Editing a minibinder against GlcNAc-PI de-N-acetylase

The target is GlcNAc-PI de-N-acetylase: MSYDKIMIVAHPDDEMIFGGAQLIQEKGWLVICVTNGNNKLRRKEFQKVMKKVQAEFEMWEYEDKWDGDFDQLRLKADIAEVLARKPIAKVVTHNLKGEYGHTQHIAISKIVHELVDRNIYVFETSKKKLDKKILTKKELLLECYESQDIEDLERYICYEIIKRVR

The starting binder is: SALKEAEAIAKEIGKKLDDAVKESGGSDKNKNLRQQADSKVYVYRGEIKEDGTEAAPEKFLKKMKKLLKKVEKAIAKIAAEEKAAQ

Modelled complex:
């Protein structure tokens, strides 16, 4: 498959929680998940979702530390390499607040904001619920993440939008 | 204060989960539990920031106490399951 759009997220399920409507409504995505590429359970769940939305994907092996950060120089270099492979119509990633404040979301957001001059979009929430048909598909896809507890995330799941930042 | 106590619980949860990951030799189930709990702590911190009421610290504390109990129970369950599979 070819791609002209990139989505970069910290954890497997972030792409569906915050951006699942984008993955459902359009094809041509490369989805980068920064963590858990060496966790067999999480990797199988992520790959299943990527197959169902027909996205190209990479899953990296950065660690999911308690209250942790990333090796920011290494992560910036890895993200820069992906962005340099070909012209990209849009890059979608975490907002600068980390949605609910997660430090790994913020770290990725800052790096992408540094590297991308134009057509950067971030996850946000709107006042209106997603279209019922799209939300139903999104919720079915989230069931693939059997190991994950998405309780408390209804706001992000149901009210998803992306906003262009430049 | 309730906020101080809630953050102390967050540190305790983190220590228990780091120990569980180490003691299991890096099991995927314990690593997954650690990430889930870490994310929930951030969600709850975000709720207190948005709430802004005088009751918000006590709500955060209550949620953190429940999370600690849930994590302790899950650690024990995973340890029993992994021992049985040996």

All structures and effects on binding here are computed predictions, plausible but never measured.

1. The first design makes the binder edits K40R and R45K, both in helix 2. K40 forms salt bridges with target D149 and D152, and R45 forms one with target D67. By the score, the result is inferior to the starting binder, which remains the incumbent. R40 trades its salt bridges for backbone hydrogen bonding and packing, and K45 finds no lasting partner. Both edits preserve charge yet lose ion pairs, which probably explains the drop.

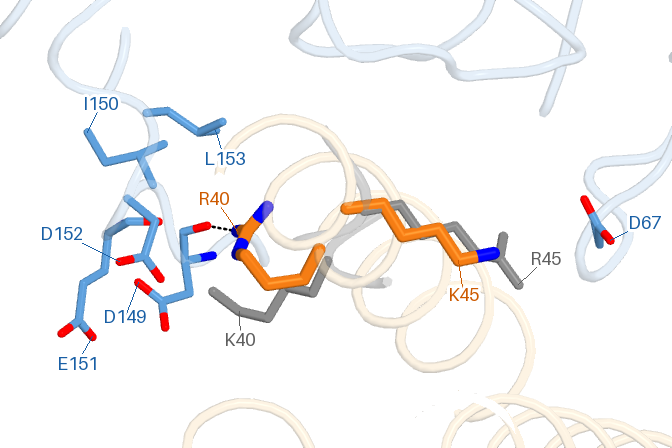
K40R and R45K near target D67, D149 and D152, with old side chains gray, new ones orange and target residues blue. Each close-up shows one of several predicted models, with close polar atoms joined by dashes; only those that persist from model to model count as bonds in the text.

2. Next come G14D, D28N and D38E. G14 in helix 1 grazes target W66, D28 hydrogen-bonds to target N39 and K40, and D38 sits against target W66, D67 and H102. This design is far inferior by the score. It cannot be placed reliably on the target, so there are no new contacts to read. Extra bulk and charge around target W66 and D67 are a possible cause.

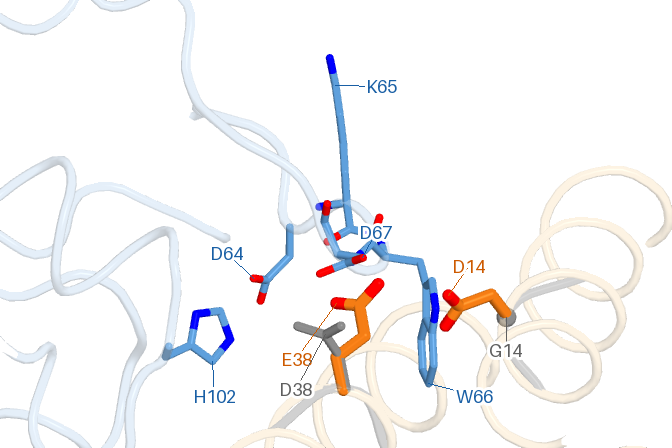
D38E and G14D, laid onto the earlier design's pose, near target W66, D67 and H102.

3. This design combines Q36M, Y42P and Y44I. Q36 hydrogen-bonds to the backbone of target D149, and Y44 skims target D152. Y42 lies along the target's Y100 to T103 stretch and hydrogen-bonds to its D67 and T103. The score rates the combination far inferior, and no dependable binding mode emerges. Proline is my main suspect, since it removes a well-connected ring and tends to break helices, but its effect is not isolated.

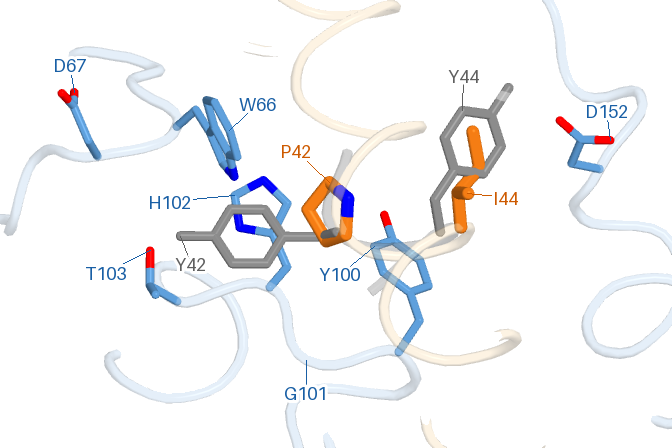
Y42P and Y44I with target D67, Y100 to T103 and D152.

4. D18E, D28E and V43L each add one carbon. D18 only brushes target W66, D28 meets target N39 and K40, and V43 rests on target Y100. The design is about level by the score, so the edits are not kept. E18 now packs against target W66 and bonds to its backbone, E28 keeps the same neighbours, and L43 also reaches target D152 and L153. The added contacts bring no clear net gain.

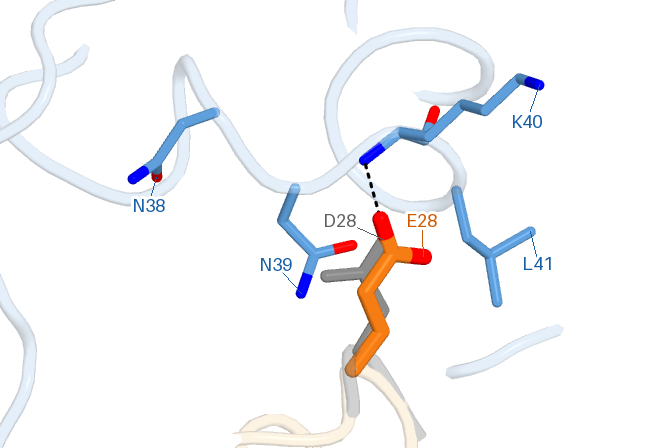
D28E beside target N38, N39, K40 and L41.

5. The edits here are L3I, N32D and Y42F. L3 has no regular target partner, N32 hydrogen-bonds to target R42, S147 and Q148, and Y42 to target D67 and T103. By the score, this one is inferior. D32 gains a salt bridge with target R42, but F42 contacts only target W66, the binder shifts, and its I13 and L17 leave that tryptophan. The tyrosine hydroxyl may be what holds the ring in place.

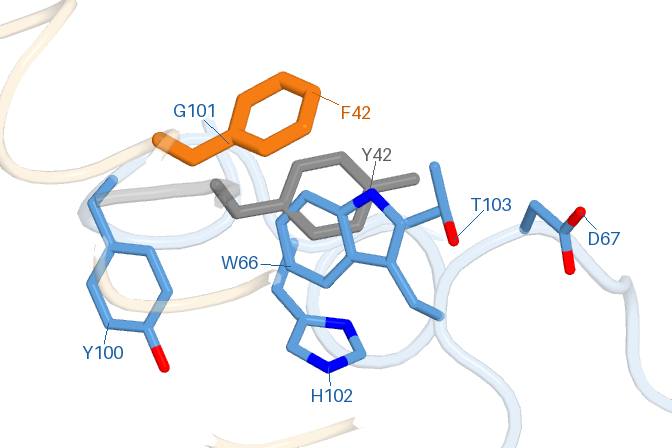
Y42F among target W66, D67 and Y100 to T103.

6. Now take A10L, R34S and Y44F. R34 pairs with target E63 and leans on target W66, while A10 and Y44 lightly touch target W66 and D152, respectively. The design proves inferior by the score. L10 and F44 pack more closely on those partners, but S34 loses the salt bridge and most of the packing, and binder N32's hydrogen bonds rearrange. Losing the long, positive arginine probably outweighs the hydrophobic gains.

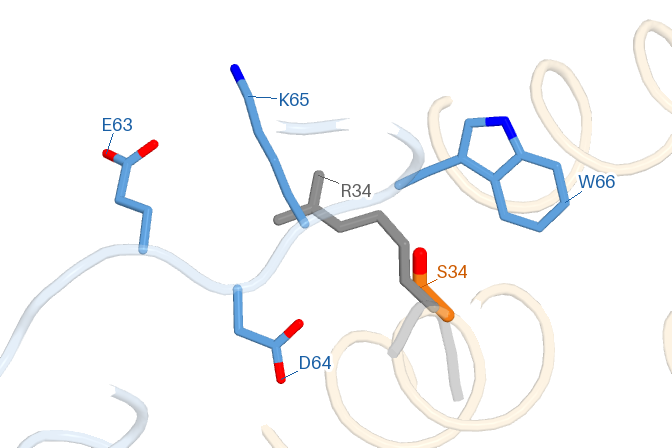
R34S facing target E63, D64, K65 and W66.

7. G14L and A37M enlarge two small residues beside target W66, which G14 just reaches and A37 packs against. The pair is far inferior by the score, with no trustworthy placement of the binder. A reasonable inference is that the tryptophan needs the space between helices 1 and 2, and that one or both larger side chains fill it.

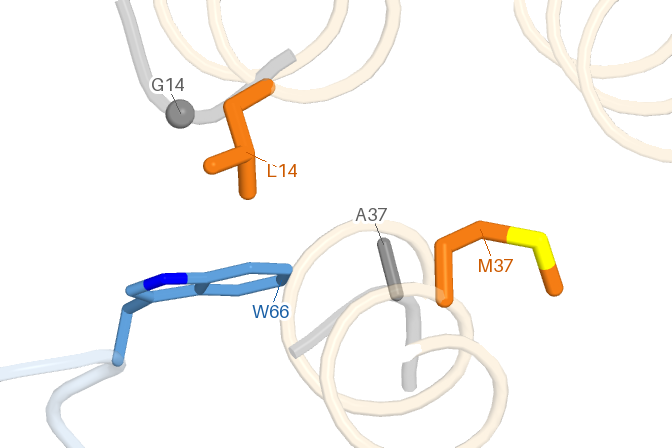
G14L and A37M around target W66.

8. This design carries I13V, N32D and Q36K. I13 contacts target W66, N32 bonds to target R42, S147 and Q148, and Q36 to the backbone of target D149. It comes out far inferior by the score. The pose is too uncertain for contacts to explain why. N32D has now appeared in two inferior designs, though always with other edits.

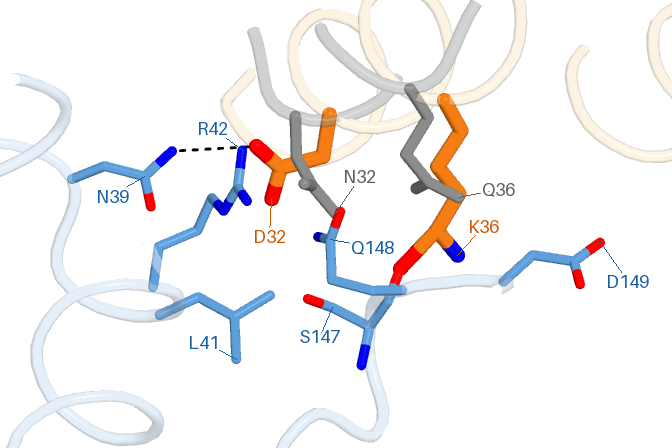
N32D and Q36K near target R42, S147, Q148 and D149.

9. I13W and S39T change an isoleucine that rests on target W66 and a serine that faintly contacts target Y100 and H102. By the score, the design is far inferior. T39 packs against target Y100, but W13 hardly meets target W66, and binder L17 loses it too. The larger ring seems to disturb the fit of helix 1 instead of extending it.

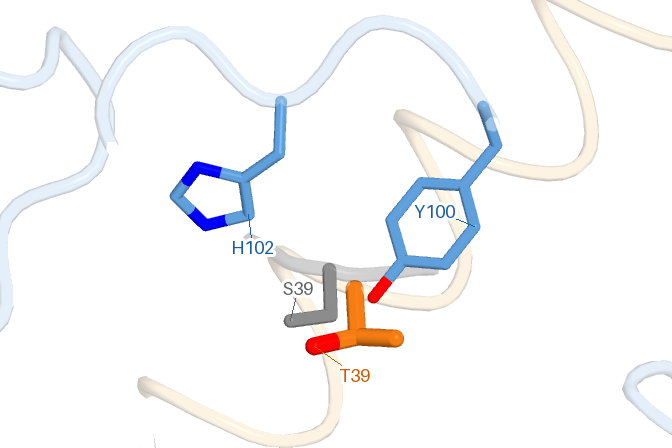
S39T beside target Y100 and H102.

10. G46F is a single edit in helix 2, where the glycine only grazes target Y100. It is superior by the score and becomes the incumbent. F46 packs against that tyrosine with no other contact changes, so the likely benefit is burying aromatic surface where there is room to spare. Replacing glycine may also steady the helix.

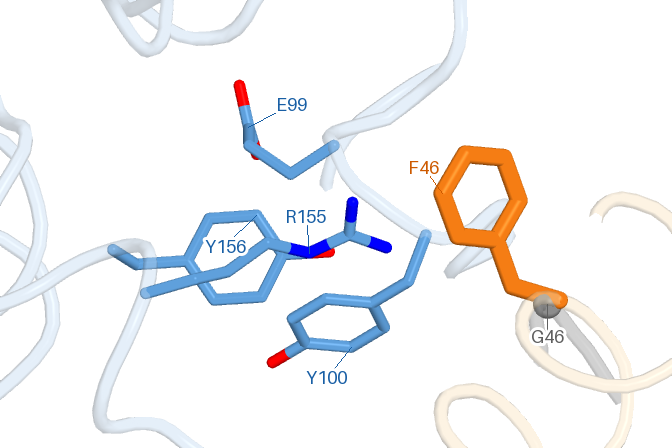
G46F with target E99, Y100, R155 and Y156.

11. Q35E and S39R go onto the F46 incumbent. Q35 lies against target H11 and D64 and hydrogen-bonds to target R42, while S39 skims target Y100 and H102. The score finds this design superior, and both edits are kept. E35 forms a salt bridge with target R42, and R39 forms one with target D13 while packing against target Y100 and L153. Together these apparently outweigh placing E35 near acidic target D64 and losing binder D38's hydrogen bond to target H102.

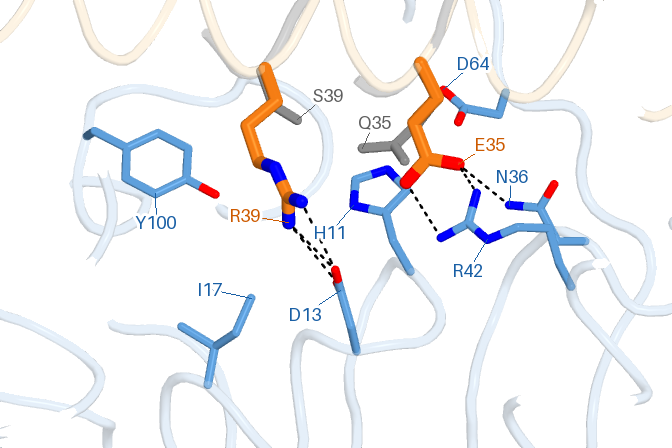
Q35E and S39R among target H11, D13, R42, D64 and Y100.

12. The next edits are L17F, D28E and Y42V. L17 touches target W66, D28 holds target N39 and K40, and Y42 spans target D67 and Y100 to T103. The outcome is far inferior by the score. F17 loses contact, E28 scarcely reaches target N39, and V42 packs against target W66 and Y100 without the tyrosine's hydrogen bonds. Since D28E is tolerated in design 4, the other two edits are likelier causes.

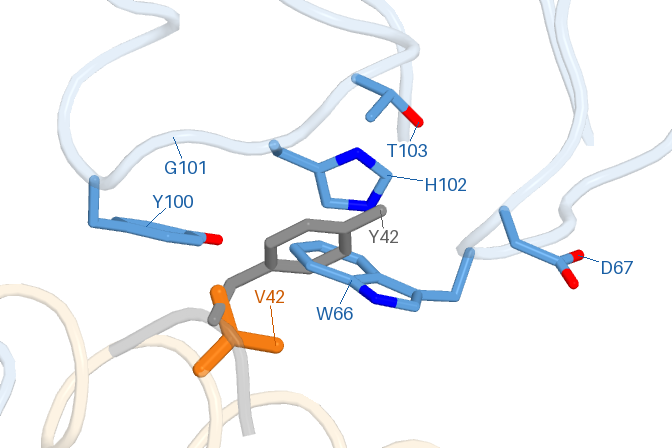
Y42V with target W66, D67 and Y100 to T103.

13. R39G alone removes the side chain that pairs with target D13 and lies against target Y100 and L153. This design is far inferior by the score, and the binder has no reliable pose. That supports an important role for R39, although glycine may also weaken the helix. Because it does not restore serine, it cannot divide the credit for design 11.

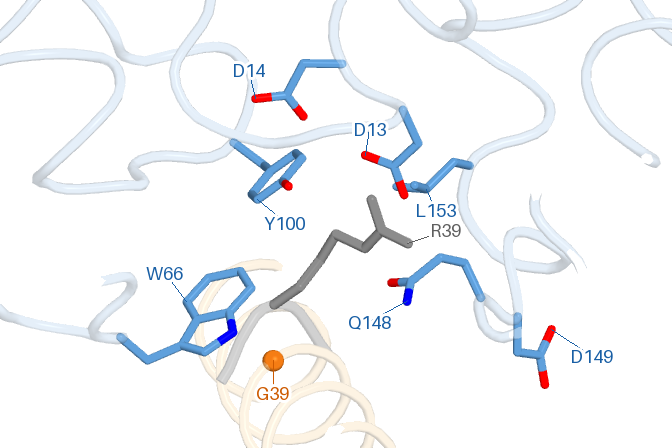
R39G near target D13, Y100 and L153.

14. This design brings together D18E, K31Y and D38N. D18 and K31 make only glancing contact with target W66 and N39, respectively. D38 packs against target W66 and bonds to the backbone of target D67, close to the negative charges of target D64 and D67. By the score it is superior, and it takes over as incumbent. E18 engages target W66 and its backbone, Y31 rests on target E63, and N38 adds a hydrogen bond to target D67. Binder R34 also gains salt bridges with target E63 and D64. Relieving repulsion at position 38 is an attractive explanation, but the three edits share the credit.

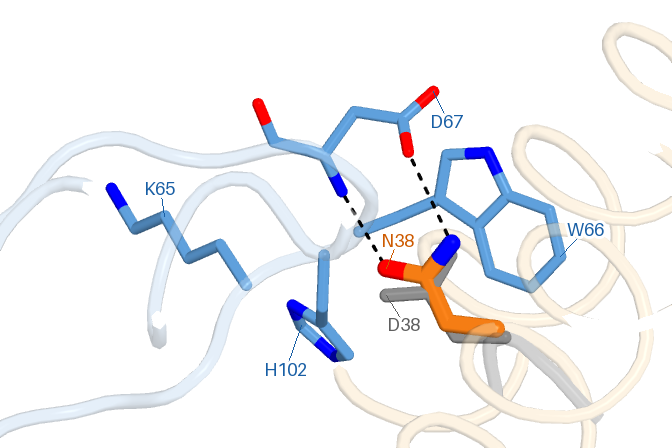
D38N beside target K65, W66, D67 and H102.

15. A10E, D28H and E35P follow. A10 sits at the fringe of target W66, D28 bonds to target N39 and K40, and E35 pairs with target R42 while contacting target H11 and D64. The score marks the design far inferior. E10 has no stable partner, H28 just brushes target N39, and P35 retains only target D64. Binder E18 and Y31 lose their contacts too, as might be expected if proline distorts helix 2 besides removing a salt bridge.

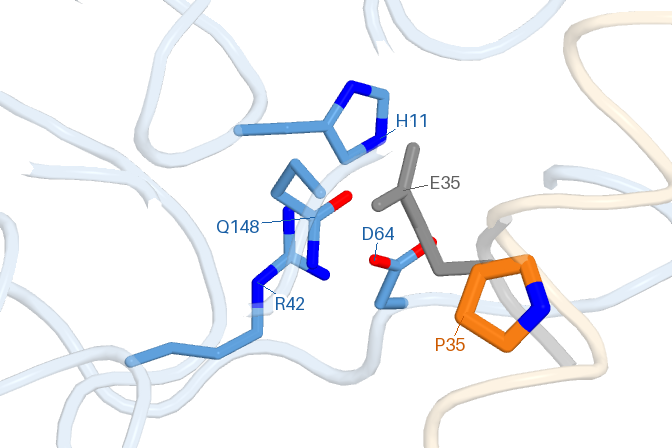
E35P among target H11, R42, D64 and Q148.

16. F46Y adds a hydroxyl to the ring lying against target Y100. The result is essentially tied by the score, and the incumbent keeps F46. Y46 packs against the same residue, suggesting that the ring does the work and the hydroxyl adds little.

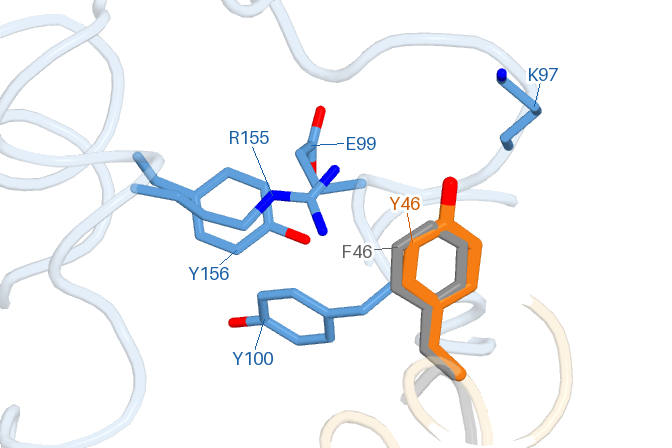
F46Y with target E99, Y100, R155 and Y156.

The best overall is design 14, which carries D18E, K31Y, Q35E, D38N, S39R and G46F. It is far superior to the start by the score, and its interface is predicted with confidence.

Its sequence is: SALKEAEAIAKEIGKKLEDAVKESGGSDKNYNLREQANRKVYVYRFEIKEDGTEAAPEKFLKKMKKLLKKVEKAIAKIAAEEKAAQ

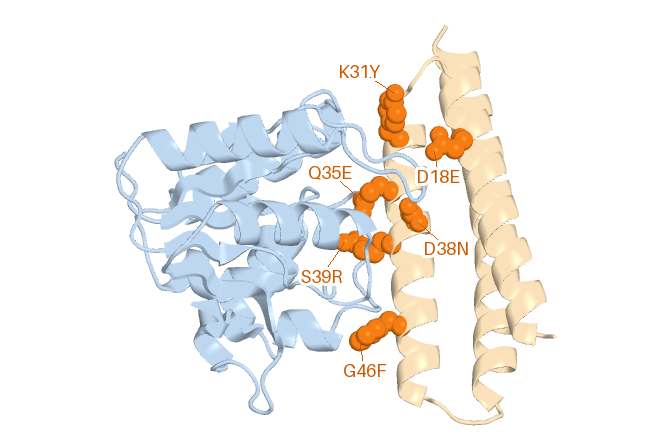
The whole final complex, with the target pale blue, the binder pale orange and side chains that differ from the start as orange spheres.

For this target, the predictions favor a binder whose helix 2 carries most of the interface while helix 1 helps enclose target W66. Binder I13, L17, A37 and V41 give that tryptophan an aliphatic surround, E18 bonds to its backbone, and positions 14 and 37 seem best left small. There is more room by target Y100, where binder position 46 accepts either phenylalanine or tyrosine. Position 42 appears to need tyrosine specifically, for both its packing and its hydrogen bonds.

The favored polar residues match the local charge. Binder R34 faces target E63 and D64, binder R39 reaches target D13, and binder K40 pairs with target D149 and D152. Target R42 takes an acid at binder position 35 and a hydrogen bond from binder N32, while a neutral amide at binder position 38 suits acidic target D67.

The predictions argue against proline in helix 2, glycine at position 39, shortening binder R34 or Y42, and large aromatics at positions 13 and 17. Most of those warnings come from combined edits, so the firmest guidance for predicted binding is to keep an aromatic ring at position 46 and the arginine at position 39.